# Fitting a helical minibinder to a basic, aromatic site

The site on this cytoplasmic protein from Bifidobacterium posed a problem of mixed chemistry. Arginines and lysines lay beside aromatic rings, a proline and stretches of loop backbone, so a binder had to cover nonpolar surface without leaving buried charges and polar groups unpaired.

Target sequence: MDATDGINNTNTADDADDTDAERERQWIEKTLERLSHSPFRAKFVLSSKDRAYARAKGEVVIASHARDMLRSRVGQAQPEHDGRQTPWKGHPVFTAQHATATCCRGCIAKWHHIPEGRELSDDEINRLADLIMAWITRDLTAHPSLRPGTQTNGSTDSQPNKRTNDQRNPQPGNQPTLF

Starting minibinder, 74 residues: MDKELKKILRAVIKGKIDVEKFFYEAEKFDDELFDIGIEDLGMSASEVMEMLYEIAVSPKNNKKAKERLKKVLK

Predicted structure:
């Protein structure tokens, strides 16, 4: 870790970070648009159970799951269970991997132009995880958790003991980095 | 190959299957589709499912993919 980053990068780093973030957002948007033209990729949606799970865990935790699943299941140069490494259901990231074509090395090569036969780099894993999280966020936004009426704001959608907001950890996904 | 899977794959080729029903029916044959993909097609299970779904949605536009699938059904 280099403590001098803050010193050298006062303004220039901020500008570079904004440009990189915008470039990544554009890549994600274009990639999701391309995927929307595939009937197979476009048909995936999260189940109600997986949406509830993703909201309960929150963005930071789900993004960590996405990176871990990419690294452990598809990140090797030749994954041990090639072609079977991503389940069809059981976690919102798995559904998102099929929707974003990040579910196997052949799919990753075809759709995202990252070659098979070598280990995925950390930057590649992070970029694919960002795509996965963008897809999940769009699905959650398109399927709001509330059915109006009852406890939307008021008290406690979150209810357990009220609004303490689930917070004991409460809103794990509502830590500093939010969906 | 399981007789029901053969029936499903032939229906896909003929354009005689609802694509949503296909997805649910094919899921239970995931291991057999994986074996077909690796052994006969050089494709992962997900790639095979993508191909089959595209054939089911637009059978007239996927002639080469249909020909590959017909060879597997021999």
């Amino acid at each position: 870790m280099d403590a001098t980053d803050g010193i050298n990068n006062t303004n220039t780093a901020d500008d570079a970070d904004d440009t990189d973030a915008e470039r990544e957002r554009q890549w994600i948007e274009k990639t999701l648009e391309r995927l929307s033209h595939s009937p197979f990729r476009a048909k995936f949606v999260l189940s109600s159970k997986d949406r509830a799970y993703a909201r309960a865990k929150g963005e930071v935790v789900i993004a960590s799951h996405a990176r871990d699943m990419l690294r452990s299941r598809v990140g090797q140069a030749q994954p041990e269970h090639d072609g079977r490494q991503t389940p069809w259901k059981g976690h919102p990231v798995f559904t998102a991997q099929h929707a974003t074509a990040t579910c196997c090395r052949g799919c990753i090569a075809k759709w995202h132009h990252i070659p098979e036969g070598r280990e995925l780099s950390d930057d590649e894993i992070n970029r694919l995880a960002d795509l996965i999280m963008a897809w999940i966020t769009r699905d959650l936004t398109a399927h709001p958790s509330l059915r109006p009426g009852t406890q939307t704001n008021g008290s406690t959608d979150s209810q357990p003991n009220k609004r303490t907001n689930d917070q004991r950890n409460p809103q794990p996904g509502n830590q500093p980095t939010l969906f | 190959m399981d007789k029901e899977l053969k029936k499903i794959l032939r229906a896909v080729i003929k354009g005689k299957i609802d694509v949503e029903k296909f997805f649910y029916e094919a899921e239970k044959f995931d291991d057999e589709l994986f074996d077909i993909g690796i052994e006969d097609l050089g494709m992962s299970a997900s790639e095979v499912m993508e191909m089959l779904y595209e054939i089911a949605v637009s059978p007239k536009n996927n002639k080469k993919a249909k020909e590959r699938l017909k060879k597997v059904l021999k």

Binding was never measured; every structure and outcome described here came from computational prediction. A script chose the changes and made each variant from the parent sequence, meaning the best design up to that point.

## The contact face of helices 2 and 3

The first variant had glycine in place of Asp31, and it ranked about level with the starting design, which remained the parent sequence. In binder helix 2, the aspartate had formed a salt bridge with target Arg84. Glycine hydrogen-bonded to that arginine through its backbone, and binder Phe23 gained packing against target Phe40. These contacts may have compensated for the lost ion pair.

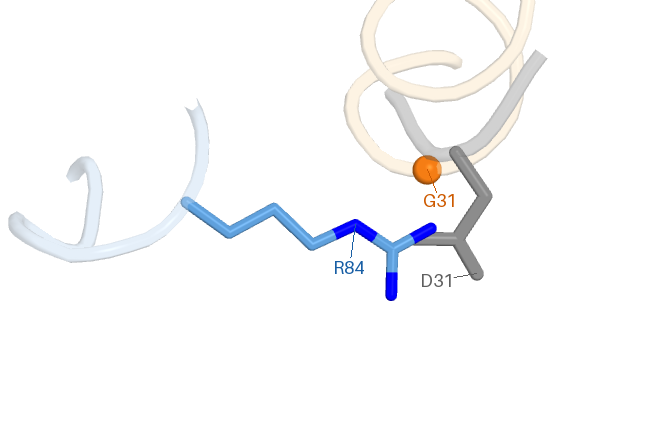
Glycine in place of Asp31 beside target Arg84, with the old side chain in gray, the new residue in orange and the target in blue. In every panel, a dashed line is a polar contact in that particular model; some don't hold up in repeat predictions, and the text doesn't count them.

Leucine in place of Phe23, together with isoleucine in place of Glu50, was predicted to weaken binding. Phe23, in helix 2, had rested against target Lys43 and Phe44. Glu50, in helix 3, had paired with target Arg41 and Lys110, hydrogen-bonded to Trp111 and lain against Phe40. The variant could not be placed reliably on the target. Isoleucine can supply none of those polar bonds, a plausible cause, although the missing ring at position 23 may also have mattered.

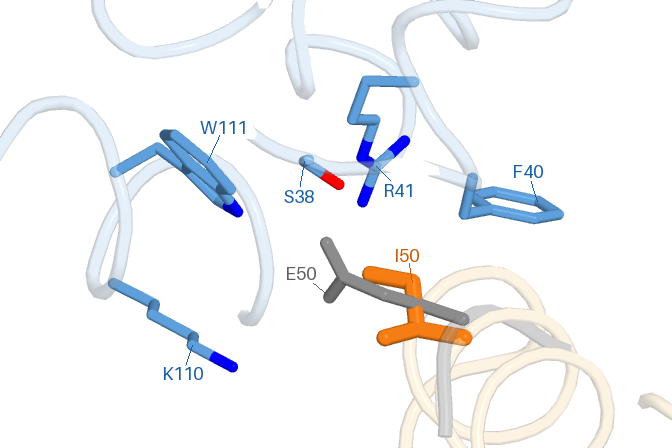
Isoleucine in place of Glu50, with target Ser38, Phe40, Arg41, Lys110 and Trp111.

With tyrosine in place of Asp30 and tryptophan in place of Tyr53, predicted affinity decreased. Asp30, in helix 2, had touched and hydrogen-bonded to target Trp88, while Tyr53, in helix 3, had covered target Pro39, Phe40 and Lys43. No dependable binding arrangement emerged. Both replacements were bulkier and may have crowded the interface, but their effects could not be separated.

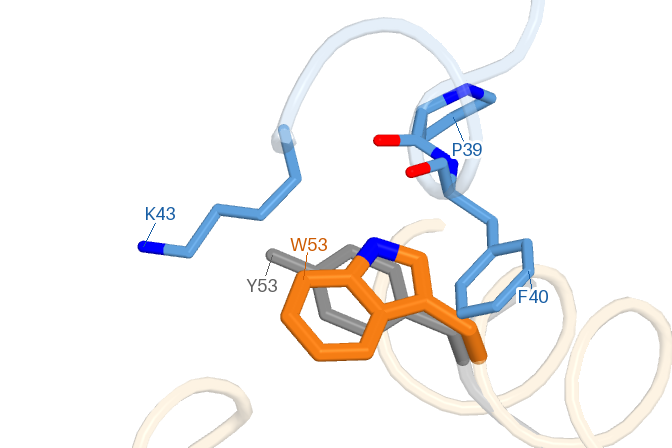
Tryptophan in place of Tyr53, with target Pro39, Phe40 and Lys43.

A variant carrying valine in place of Met49 and methionine in place of Glu50 ranked lower than the parent sequence. Met49 had reached from helix 3 to target Phe40 and Trp88, next to the polar network of Glu50. The modelled complex was too uncertain to reveal new contacts. Valine is shorter and less suited to a helix, and methionine cannot form salt bridges, so either change could have been responsible.

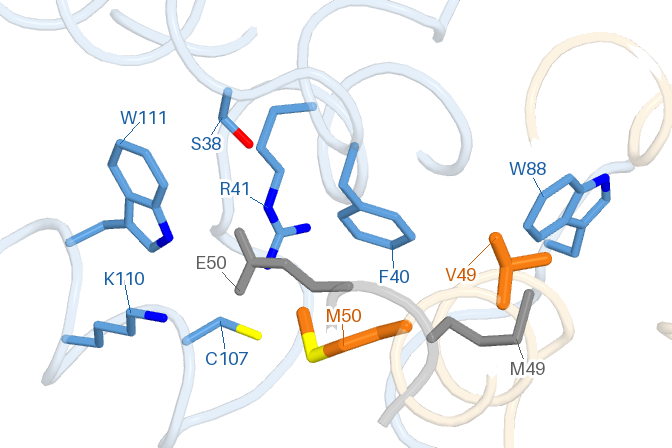
Valine in place of Met49 and methionine in place of Glu50, with target residues including Phe40, Arg41, Trp88, Lys110 and Trp111.

## Along helix 3

Glutamine in place of Glu47, combined with alanine in place of Val57, was predicted to improve binding, and this variant became the parent sequence. Gln47 kept the glutamate's packing against target Cys104 and Gly106 and extended it to Cys107. Ala57 still met target Pro39, as valine had. A neutral amide may suit that uncharged patch better than a carboxylate, and alanine favors a helix more than valine does, but neither change was tested alone.

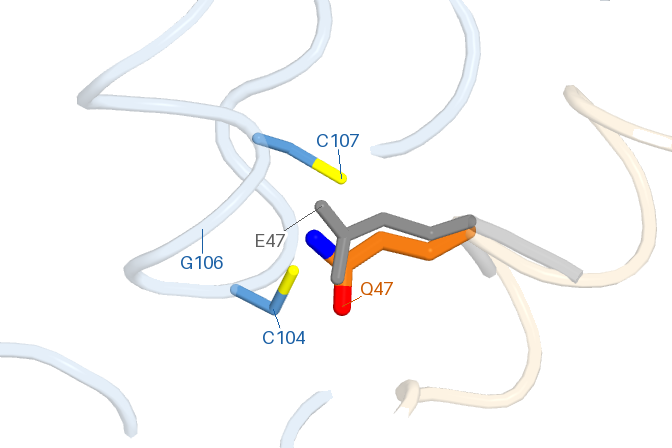
Glutamine in place of Glu47, with target Cys104, Gly106 and Cys107.

Leucine in place of Tyr53 and glycine in place of Ala57 gave what was expected to be a much weaker binder. Both original residues had contacted target Pro39, and the tyrosine had also spanned target Phe40 and Lys43. The prediction settled on no convincing placement. Losing the broad ring and the methyl group probably uncovered this patch, and glycine may also have loosened the helix.

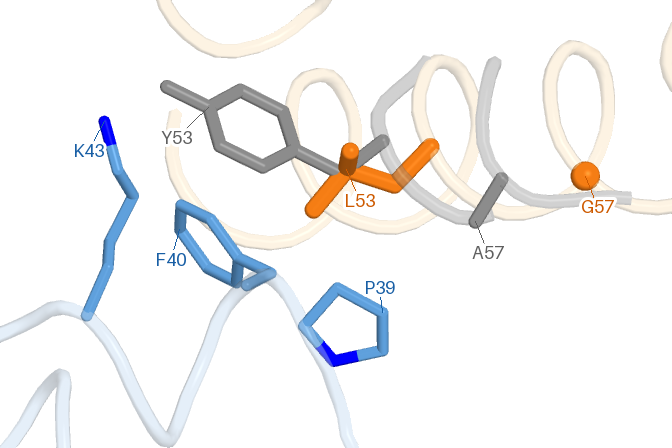
Leucine in place of Tyr53 and glycine in place of Ala57, with target Pro39, Phe40 and Lys43.

Lysine in place of Glu54 was predicted to impair binding. The glutamate had formed a salt bridge with target Lys110, whereas the lysine only grazed target Pro39. Reversing the charge removed that pairing and probably introduced repulsion from an already basic surface.

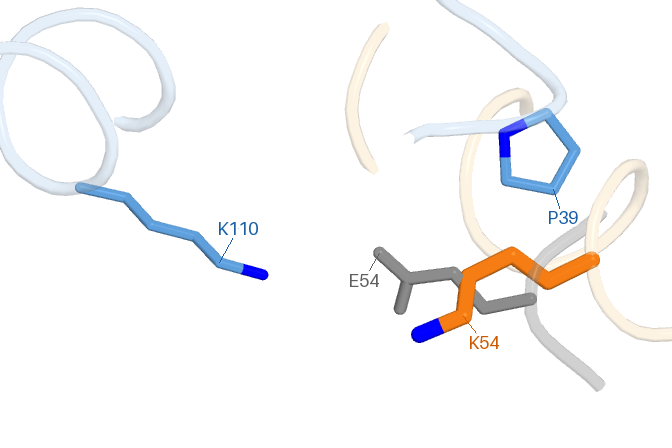
Lysine in place of Glu54, with target Pro39 and Lys110.

## Helix 2 and the polar contacts of helix 3

The variant with alanine in place of Lys21 and histidine in place of Glu27 ranked lower. Neither helix 2 position held a persistent target contact before or after. Elsewhere, binder Ser44 lost its packing against target Gly83, and binder Ala45 lost its backbone hydrogen bond to the same glycine. This suggested an indirect shift in how the binder sat, though the contacts did not show which change caused it.

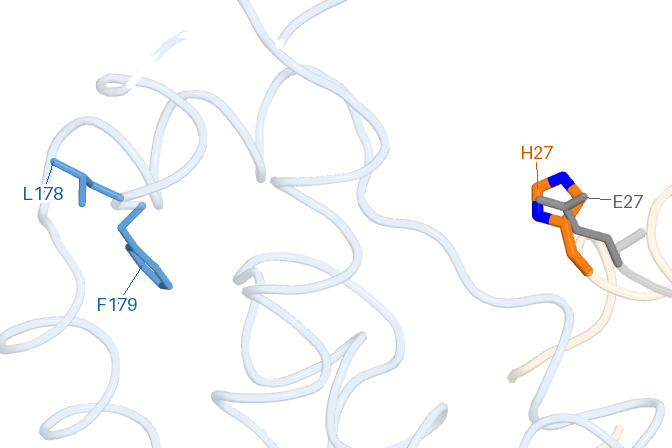
Histidine in place of Glu27, with target Leu178 and Phe179.

Predicted affinity was next compared for methionine in place of Phe34 with glutamine in place of Glu50, and it decreased. In helix 2, Met34 kept the ring's contact with target Arg84 but not with Gly83, which binder Ile38 now touched. Binder Asp30 also lost its hydrogen bond to target Trp88. Gln50 lay against target Phe40 and Trp111 and hydrogen-bonded to Arg41 and Trp111, but the salt bridges to Arg41 and Lys110 were gone. Because glutamine closely matches glutamate in shape, this hinted that the charge mattered, although the change at position 34 could have contributed.

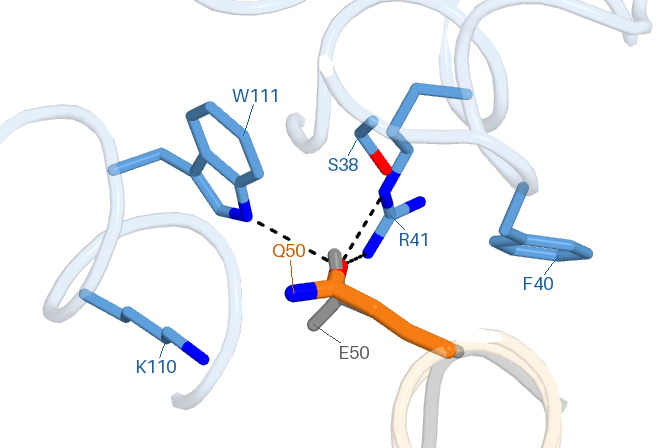
Glutamine in place of Glu50, with target Ser38, Phe40, Arg41, Lys110 and Trp111.

Asparagine in place of Glu54 left predicted affinity essentially unchanged, and the parent sequence stayed as it was. The salt bridge to target Lys110 gave way to packing against Pro39 and hydrogen bonds to Ser38 and the Phe40 backbone. Binder Glu50 added contacts with target Ser38 and Arg41. However, binder Ser44 and Gln47 lost touch with target Cys104, and binder Ala45 lost its backbone bond to target Gly83. The gains and losses apparently balanced.

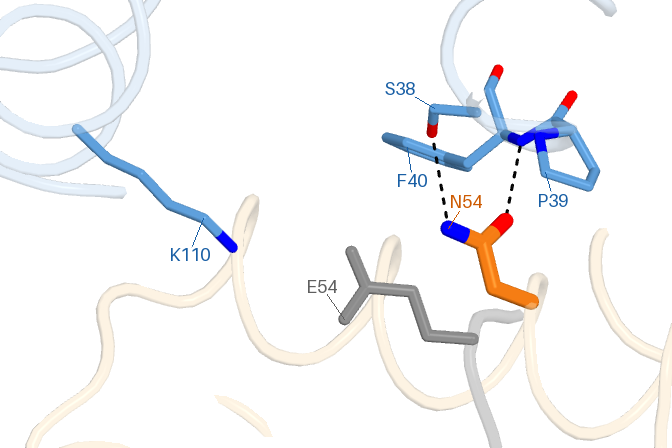
Asparagine in place of Glu54, with target Ser38, Pro39, Phe40 and Lys110.

Asparagine in place of both Ser46 and Glu54 was predicted to strengthen binding, and both changes entered the parent sequence. Near the start of helix 3, Ser46 had hydrogen-bonded to target Arg41, whereas Asn46 settled against target Gly83 and Cys103. Asn54 repeated its contacts from the previous variant. Binder Phe23, Ala45 and Glu50 gained contacts with target Trp88, Gly83 and Ser38, respectively. Meanwhile, binder Phe34 and Ser44 left target Gly83, and binder Asp30 lost its hydrogen bond to target Trp88.

Since Asn54 alone had been neutral, Asn46 appeared to make the difference, perhaps by fitting more closely against the target loops. Whether it needed Asn54 to do so was not tested.

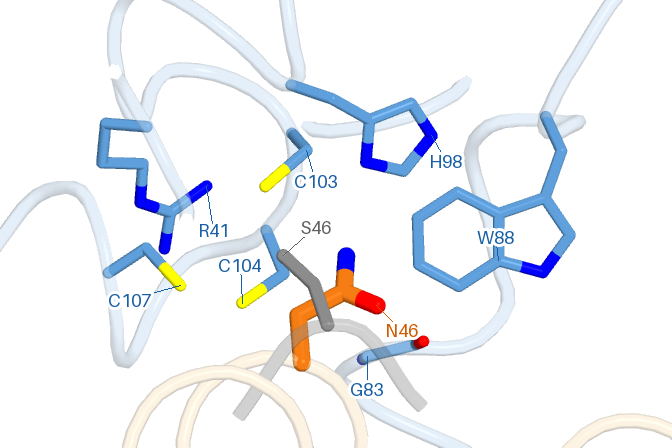
Asparagine in place of Ser46, with target residues including Arg41, Gly83, His98 and Cys103.

Aspartate in place of Asn46 was predicted to weaken binding. The aspartate still touched target Cys103 but no longer Gly83. Binder Ala45 also lost its packing against that glycine, and binder Glu50 lost its hydrogen bond to target Trp111, although binder Met49 gained contact with target Trp88. With size nearly constant, the likely cost was partly burying a charge or giving up the amide's hydrogen-bond donor.

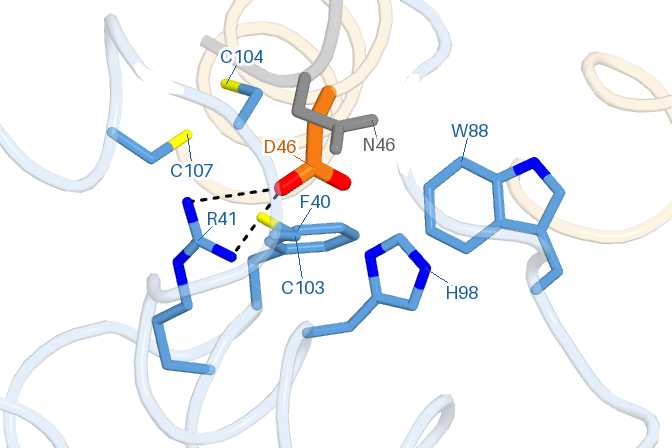
Aspartate in place of Asn46, with target residues including Arg41, Trp88, His98 and Cys103.

## The aromatic contacts and the rim

With glutamine in place of Glu27, predicted affinity increased greatly, and the variant became the parent sequence. The glutamate had made no lasting target contact from helix 2, and the glutamine only brushed target Trp88, so the contacts did not explain the size of the gain. A neutral amide may have been easier to accommodate near the indole ring. Removing the acid was no guarantee, however, since the earlier variant with histidine here, alongside Ala21, had ranked lower.

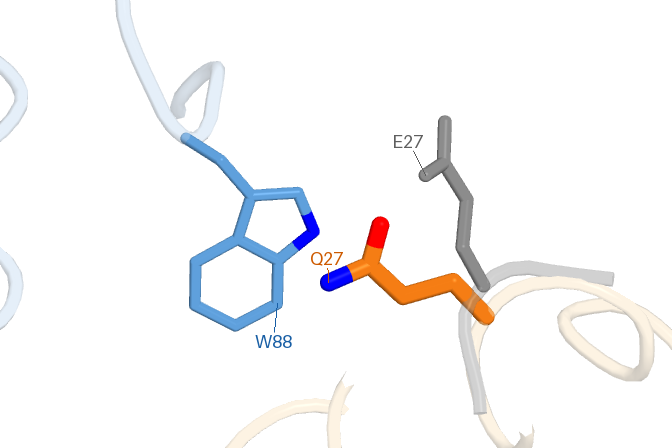
Glutamine in place of Glu27, with target Trp88.

Leucine in place of Phe34, paired with glutamate in place of Tyr53, ranked far lower. In the parent sequence, Phe34 had lain against target His81 and Arg84, and Tyr53 against target Pro39, Phe40 and Lys43. The variant had no trustworthy position on the target. A carboxylate is probably a poor cover for proline and phenylalanine, even with a lysine nearby. Every variant that replaced Tyr53 had ranked lower, but each also carried another change.

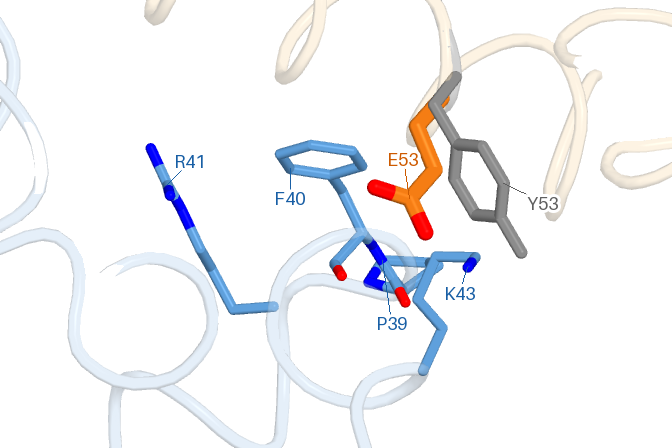
Glutamate in place of Tyr53, laid onto the earlier design's pose, with target Pro39, Phe40, Arg41 and Lys43.

Glutamine in place of Asn62 made no appreciable difference to predicted binding and was not kept. Neither amide made steady contact with the target from this binder loop, consistent with a conservative change away from the interface.

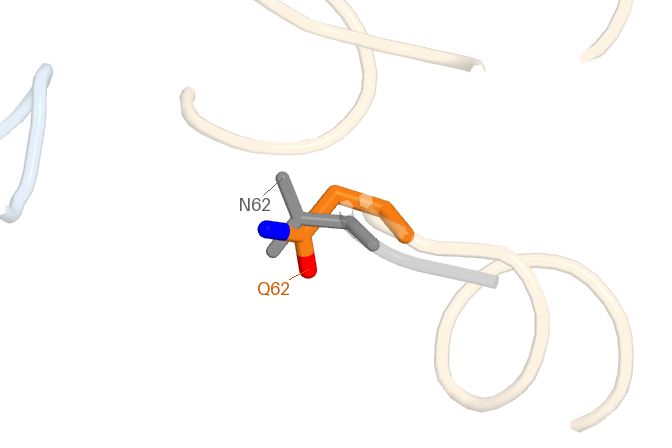
Glutamine in place of Asn62, with no target residue close enough to be drawn.

A variant with arginine in place of Ile38 and leucine in place of Ala45 was expected to bind about as well as the parent sequence, which was retained. Position 38, in helix 2, had no stable target contact with either side chain. Ala45, in helix 3, had packed against target Gly83 and shared a backbone hydrogen bond with Asp82, whereas leucine merely skimmed Gly83. Binder Ser44, Asn46 and Gln47 lost packing against target Asp82, Gly83 and Cys107, respectively. The contacts did not explain why these losses were tolerated.

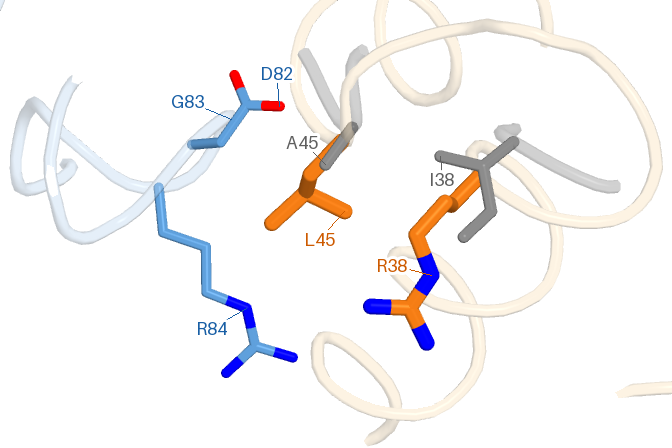
Leucine in place of Ala45 and arginine in place of Ile38, with target Asp82, Gly83 and Arg84.

Arginine in place of Ile38, this time with glutamate in place of Ser58, ranked about the same as the parent sequence, and neither change was adopted. Arg38 again found no regular partner. In the loop after helix 3, Glu58 reached target Pro39, where serine had made no steady contact, while binder Ala45 lost its backbone bond to target Asp82. These small shifts may have offset each other.

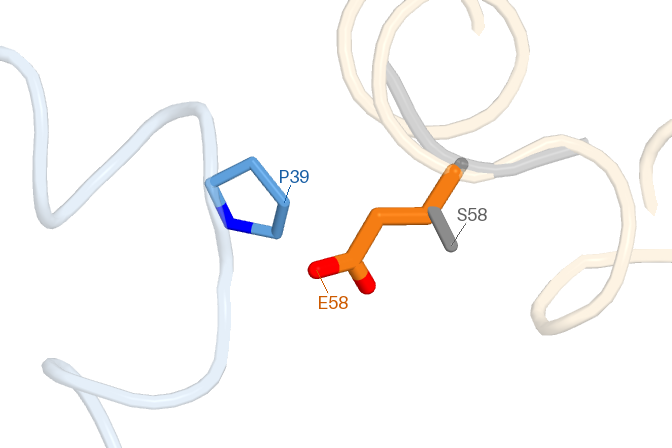
Glutamate in place of Ser58, with target Pro39.

## The interface as a whole

The best design was the variant that introduced Gln27, and it ranked far higher than the start. It carried glutamine in place of Glu27 and Glu47, asparagine in place of Ser46 and Glu54, and alanine in place of Val57.

Final sequence: MDKELKKILRAVIKGKIDVEKFFYEAQKFDDELFDIGIEDLGMSANQVMEMLYNIAASPKNNKKAKERLKKVLK

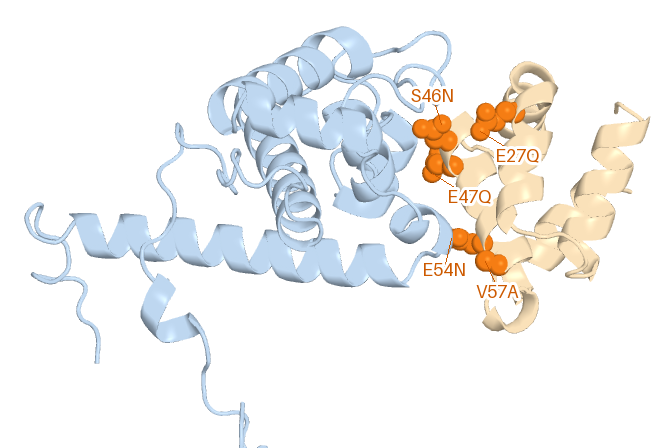
The whole final complex, with the target in pale blue, the binder in pale orange and the side chains that differ from the start as orange spheres.

In this confidently modelled interface, helix 3 carried much of the contact. The predictions favored glutamate at binder position 50, paired with target Arg41 and hydrogen-bonded to Ser38 and Trp111. Around it they favored methionine at 49 against target Phe40 and Trp88, tyrosine at 53 across target Pro39, Phe40 and Lys43, and a small alanine at 57 beside that proline. These preferences all rested on paired changes. From helix 2, the rings of Phe23 and Phe34 covered target Phe40, Lys43, Trp88, His81 and Arg84. Binder Glu20 and Asp31 formed salt bridges with target Lys43 and Arg84, respectively, although Asp31 had been replaceable in the starting design.

Despite the site's positive charges, the predictions favored neutral amides at several binder positions: 27 near target Trp88, 46 against target Gly83, His98 and Cys103, and, less certainly, 47 beside target Gly106 and Cys107. Position 54 accepted either an acid or an amide. The predictions argued against lysine at 54 and acids at 27 or 46, and against variants that gave up the charge of Glu50 or the tyrosine at 53.